# Reshaping a minibinder for a Bacillaceae MPN domain protein

A methionine sits near the end of a helix in the target, an MPN domain-containing protein from Bacillaceae, offering a binder a flexible, oily side chain to lean against. Nothing here draws on binding experiments: the structures and the outcomes are all predictions.

Target sequence: MNQLSFVSERTDSSLVKESVERLYEVEGDVSNLNLSELLCLMIGTGTKKTSLQQMVNQILDMKREYGLKGLTVERVMTIEGFTKRKAEMFIAALELGRRVYNEKAESRYVIRSPKDAADFLEYLKDYNQEHFVALFLNTKNEVLLKKTIFKGSLNASIVHPREIFNEALMRSAASVIVAHNHPSGHSAPSREDIEVTKRLVKVGKIVGIEVLDHVIVAANDFTSIKEKGHV

Starting minibinder, 75 residues: MSGKSGFSVNLDESNGPIITAVARGADGRVFTKTFRDDDDWRALLDIVMDVIEDNEEESRDDIDALIIDALEAAQ

That methionine is the target's M170. Its helix also carries R162, F165, N166 and L169, while another target helix presents R199, V203, I206 and V207. The binder lays its first helix across this site, with its first strand and second helix also in reach. Each mutant is compared with the parent sequence, meaning the best design so far.

1. What do L to P at position 11 and M to H at position 49 do together? Predicted affinity falls, and the parent sequence stays. In the parent, the binder's L11 grazes the target's S172, while M49 rests against target residues P161, R162 and F165. The mutant cannot be placed reliably, so its contacts are unknown. Proline may disturb the first strand, or histidine may suit the largely oily patch poorly.

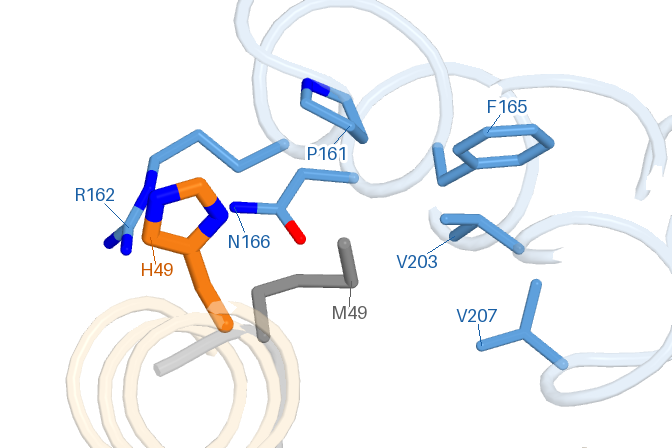
M to H at position 49, with the mutant laid onto the parent's pose, the old side chain gray, the new one orange, and target residues including P161, R162 and F165 blue. Here and below, any dashes link polar atoms that lie close in one sampled model; the text counts only contacts that most of the models share.

2. How about I to W at position 19 with R to E at position 60? Predicted affinity rises sharply, and both replacements are carried forward. On the binder's second strand, I19 has no lasting contact, whereas W19 just reaches the target's L169 and M170. On its second helix, position 60 trades the target's I206 for K205, a lysine that plausibly prefers an acidic neighbor. The binder's F7 also gains the target's V207. Neither replacement can be credited alone.

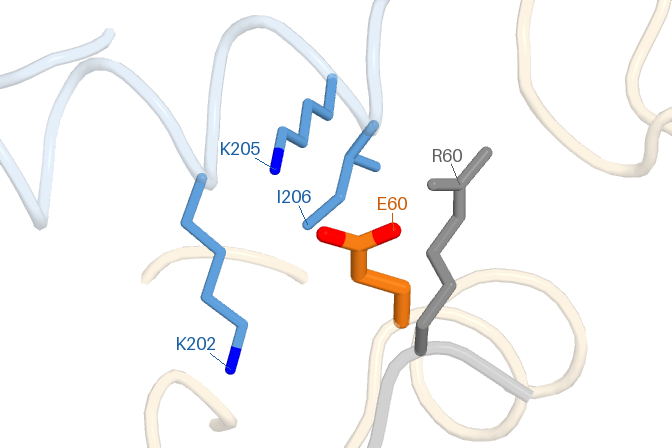
R to E at position 60, with target residues K202, K205 and I206.

3. What follows from D to F at position 38? Computed binding goes down steeply, so aspartate stays. Both side chains touch the target's M170 from the first helix, but in the mutant the binder's W41, R42 and L45 all lose that methionine. An aromatic ring is often a good partner for methionine, yet here it may displace the residues already gathered around it.

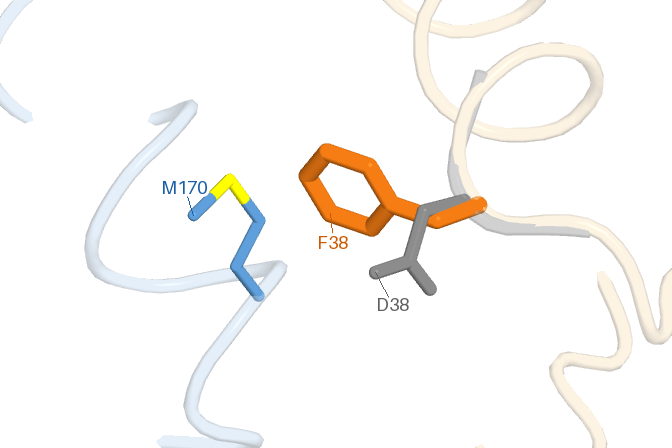
D to F at position 38 beside the target's M170, with the old binder laid onto the new pose.

4. What is the effect of G to E at position 6? It is predicted to be very harmful and is dropped. Glycine and glutamate alike only brush the target's I206. Elsewhere, the binder's F7 gains the target's L169, but its R42 and L45 leave M170 and its D46 loses a hydrogen bond to N166. Adding a side chain to this part of the strand may nudge the whole binder out of place.

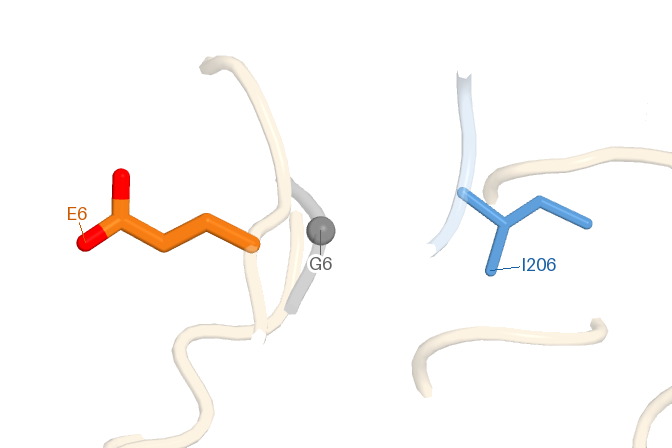
G to E at position 6, next to the target's I206.

5. How do M to Y at position 49 and D to W at position 64 fare? Predicted affinity falls, and neither is kept. The binder's Y49 retains methionine's partners, adds the target's V203 and hydrogen bonds to N166. Its W64 leans on the target's I206 and bonds to that backbone, where aspartate hardly reaches. However, the binder shifts, and its F7 loses V207 while its R42 and L45 lose M170. The local gains may come at the expense of the overall fit.

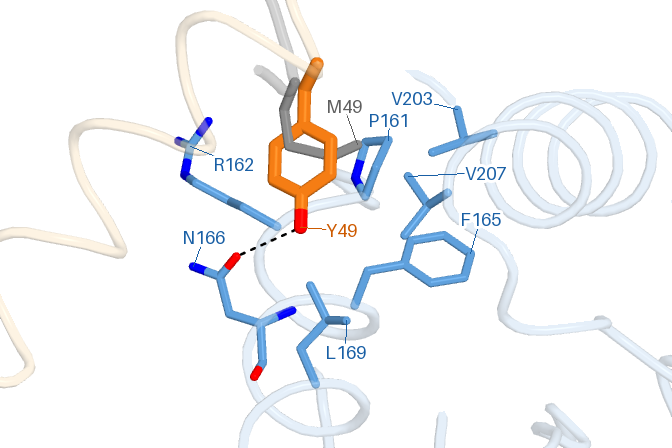
M to Y at position 49 among target residues including F165, N166 and V203, with the old binder laid onto the new pose.

6. And G to I at position 6? Computed binding goes far down, leaving the parent sequence in place. Isoleucine turns a glancing contact with the target's I206 into real packing and a hydrogen bond between backbones. Meanwhile, the binder's L45 loses M170, its D46 loses the bond to N166, and its E53 loses the bond to the R162 backbone. Since charged and oily replacements both do badly, glycine's small size or backbone freedom probably matters.

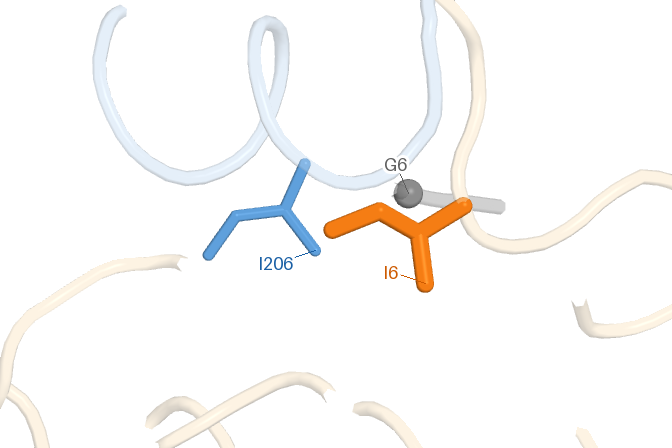
G to I at position 6, next to the target's I206.

7. What does D to E at position 38 bring? It is predicted to be helpful, and this mutant becomes the parent sequence. Glutamate touches the target's M170 just as aspartate does. The gains appear along the binder's first strand: F7 meets the target's L169, V9 makes a backbone hydrogen bond to S172, and L11 reaches R171. The same charge on a longer arm may let the strand settle closer.

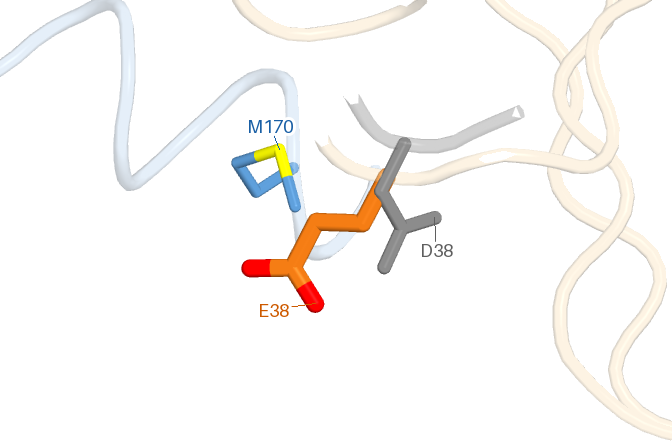
D to E at position 38, beside the target's M170.

8. What happens with V to W at position 9 and M to W at position 49? Computed binding goes down, and the pair is set aside. The binder's W9 spreads from the target's L169 to A168 and I209, and its W49 extends across both target helices. Its F7, however, loses L169, its L11 loses S172, and its W19 loses a hydrogen bond to the M170 backbone. Either large ring could be wedging its neighbors away.

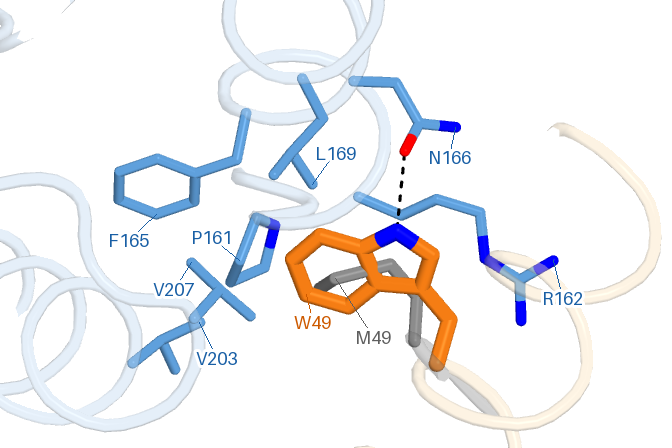
M to W at position 49, among target residues including F165, N166, L169, V203 and V207.

9. Where does R to K at position 42 lead? Predicted affinity holds about level, and the parent sequence keeps its arginine. Both side chains lie against the target's M170. Each has a positive charge on a long hydrocarbon stem, which probably explains why one can stand in for the other.

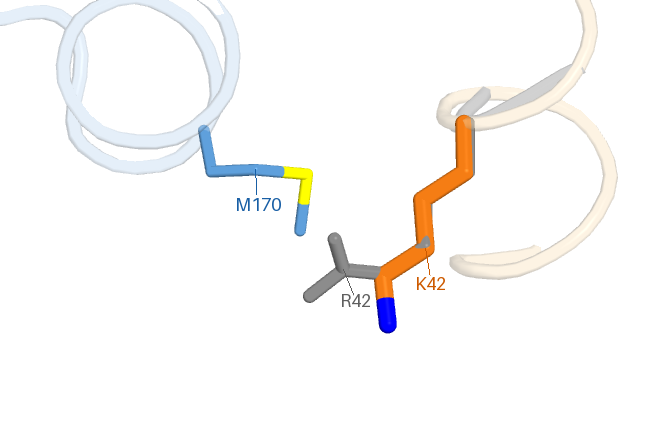
R to K at position 42 beside the target's M170, with the old binder laid onto the new pose.

10. How does W to M at position 41 turn out? Computed binding goes up, and the replacement joins the parent sequence. Methionine keeps tryptophan's contact with the target's M170, and the binder's R42 gains a salt bridge with the target's E167. Backbone hydrogen bonds from the binder's V9 to S172 and from its E58 to K202 are lost. A slimmer, more flexible side chain may fit this crowded spot more easily.

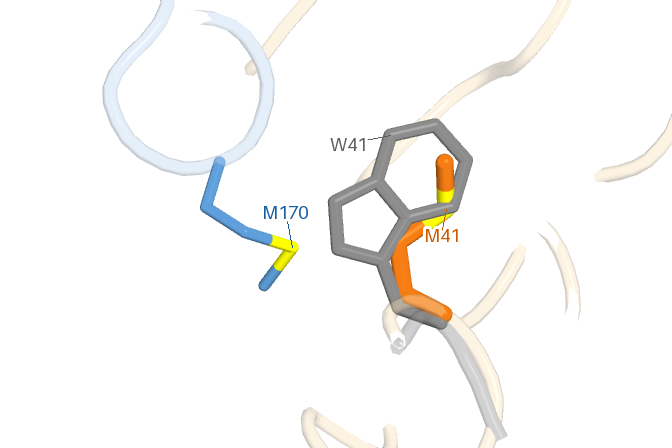
W to M at position 41 beside the target's M170, with the old binder laid onto the new pose.

11. What comes of F to W at position 7? Predicted affinity falls sharply, so phenylalanine remains. Both rings rest on the target's L169 and V207, but only phenylalanine comes with a backbone hydrogen bond to the target's I206. The larger ring may hold the strand too far out for the backbones to pair.

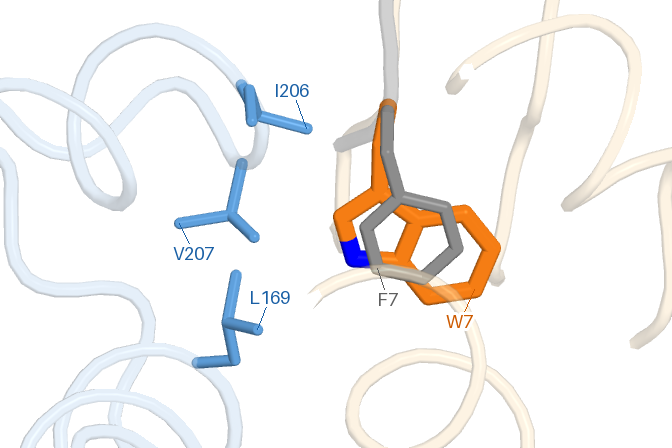
F to W at position 7, with target residues L169, I206 and V207.

12. What about R to Q at position 24? The replacement is predicted to be harmless, but it offers no clear gain and is not kept. Neither side chain makes a consistent contact with the target from this part of the second strand. The binder's F7 does lose the target's L169, apparently at little cost.

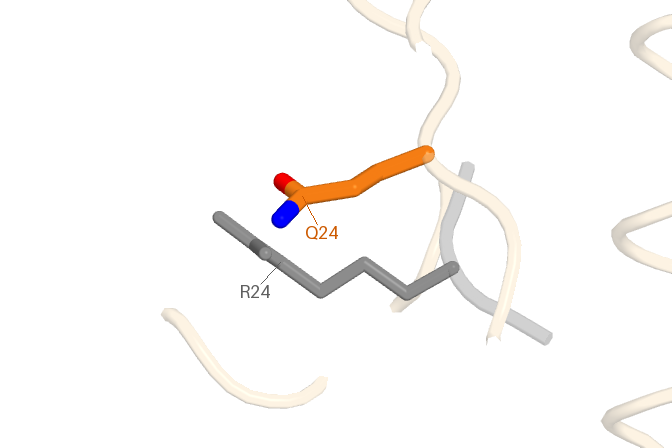
R to Q at position 24, with no target residue near enough to be drawn.

13. How does the design respond to V to I at position 9? Computed binding goes down, and valine stays. Isoleucine keeps the target's L169 and adds M170, while the binder's E58 and E60 gain contacts on the other target helix. Its L11, though, loses R171, and its W19 loses the bond to the M170 backbone. That bond also vanishes in the mutant carrying tryptophan here, suggesting that room is limited.

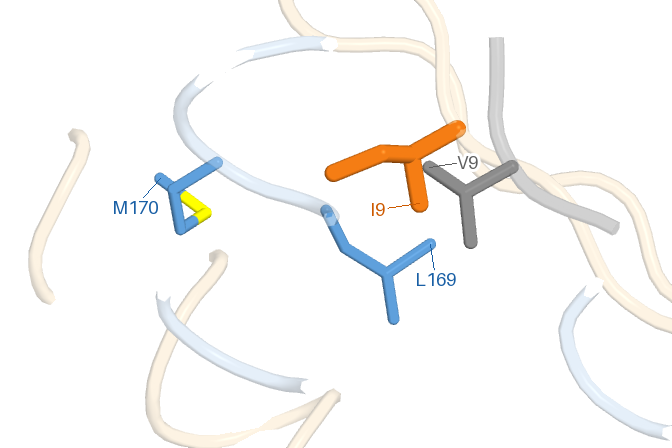
V to I at position 9, with target residues L169 and M170.

14. What does D to Q at position 46 do? Predicted affinity is essentially unchanged, and the parent sequence stands. Aspartate forms a salt bridge with the target's R162 and a hydrogen bond to N166, whereas glutamine only skims both. The contacts do not explain why this costs so little, though the binder's D50 and E53 may offer R162 enough negative charge.

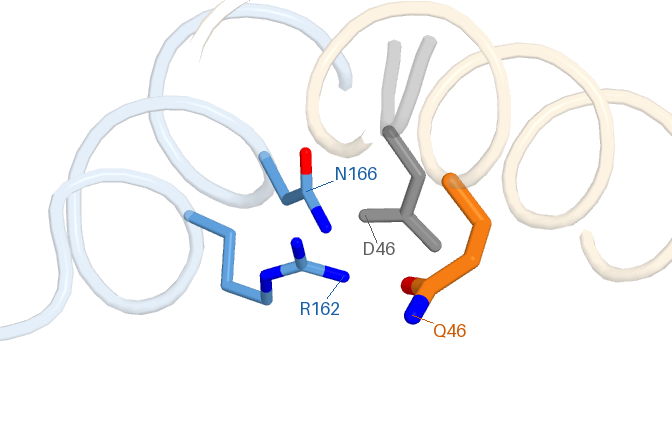
D to Q at position 46, with target residues R162 and N166.

15. What results from W to L at position 19 with E to T at position 60? The pair is predicted to be very harmful and is discarded. The binder's W19 sits against the target's M170 and hydrogen bonds to its backbone, while leucine has no side-chain donor and scarcely reaches it. Position 60 touches the target only lightly either way. The binder's L11 also loses R171, and its R42 loses E167. Losing tryptophan seems the likelier cause, but no mutant separates the two.

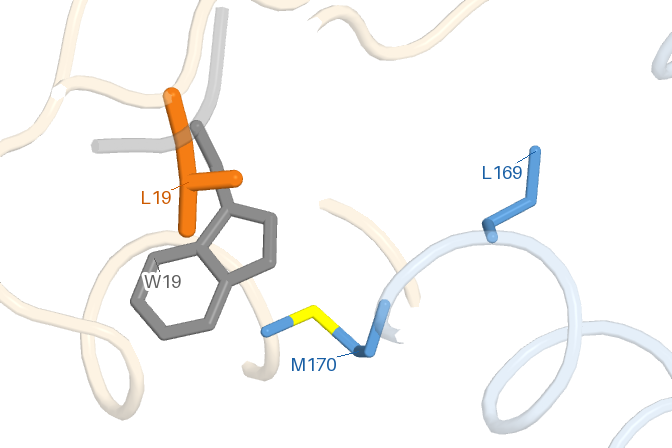
W to L at position 19, with target residues L169 and M170.

16. How does E to L at position 38 compare? Predicted affinity falls, so glutamate is retained. Leucine still touches the target's M170, but the salt bridge between the binder's R42 and the target's E167 disappears, even as the binder's E58 regains its backbone bond to K202. Together with the phenylalanine result, this suggests that an acidic side chain suits this position better than an oily one.

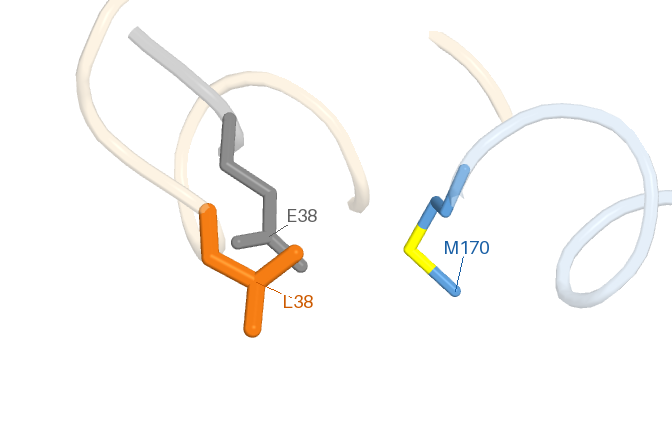
E to L at position 38, beside the target's M170.

The best design overall is mutant 10, which carries I to W at position 19, D to E at position 38, W to M at position 41 and R to E at position 60. Its predicted binding is far better than that of the start, and its interface is modelled with confidence.

Final sequence: MSGKSGFSVNLDESNGPIWTAVARGADGRVFTKTFRDEDDMRALLDIVMDVIEDNEEESEDDIDALIIDALEAAQ

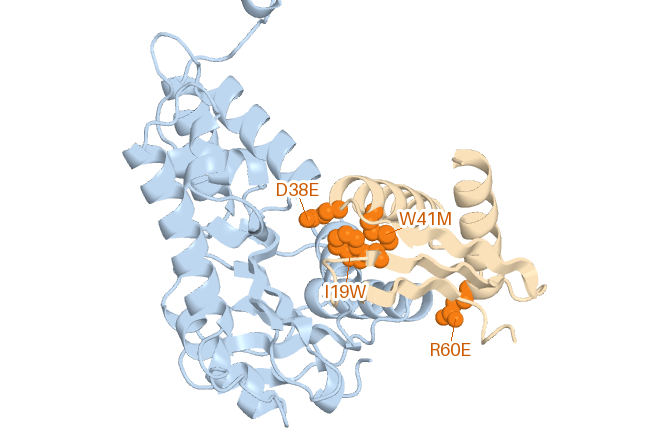
The final complex, with the target pale blue, the binder pale orange and the side chains that differ from the start as orange spheres.

The predictions favor a binder that surrounds the target's M170, here with W19, E38, M41, R42 and L45. Glutamate is preferred at 38 and flexible methionine at 41, while arginine or lysine serves at 42. Tryptophan at 19 offers both packing and a hydrogen bond, though its benefit is never separated from that of glutamate at 60. On the first strand, glycine at 6, phenylalanine at 7 and compact valine at 9 suit the surface around the target's L169, I206 and V207.

The binder's oily M49, I52 and I63 cover the target's F165, V203 and I206, and its acidic D46, D50, E53 and E56 meet the target's R162 and R199. Of these binder positions, only 46 and 49 are varied, and 46 tolerates glutamine. The predictions argue against added bulk at 6, 7 and 9, against oily side chains at 38 and, less firmly because they come with other replacements, against rings at 49. Extra contact at one position tends not to pay when it loosens the neighbors' hold on the target's M170.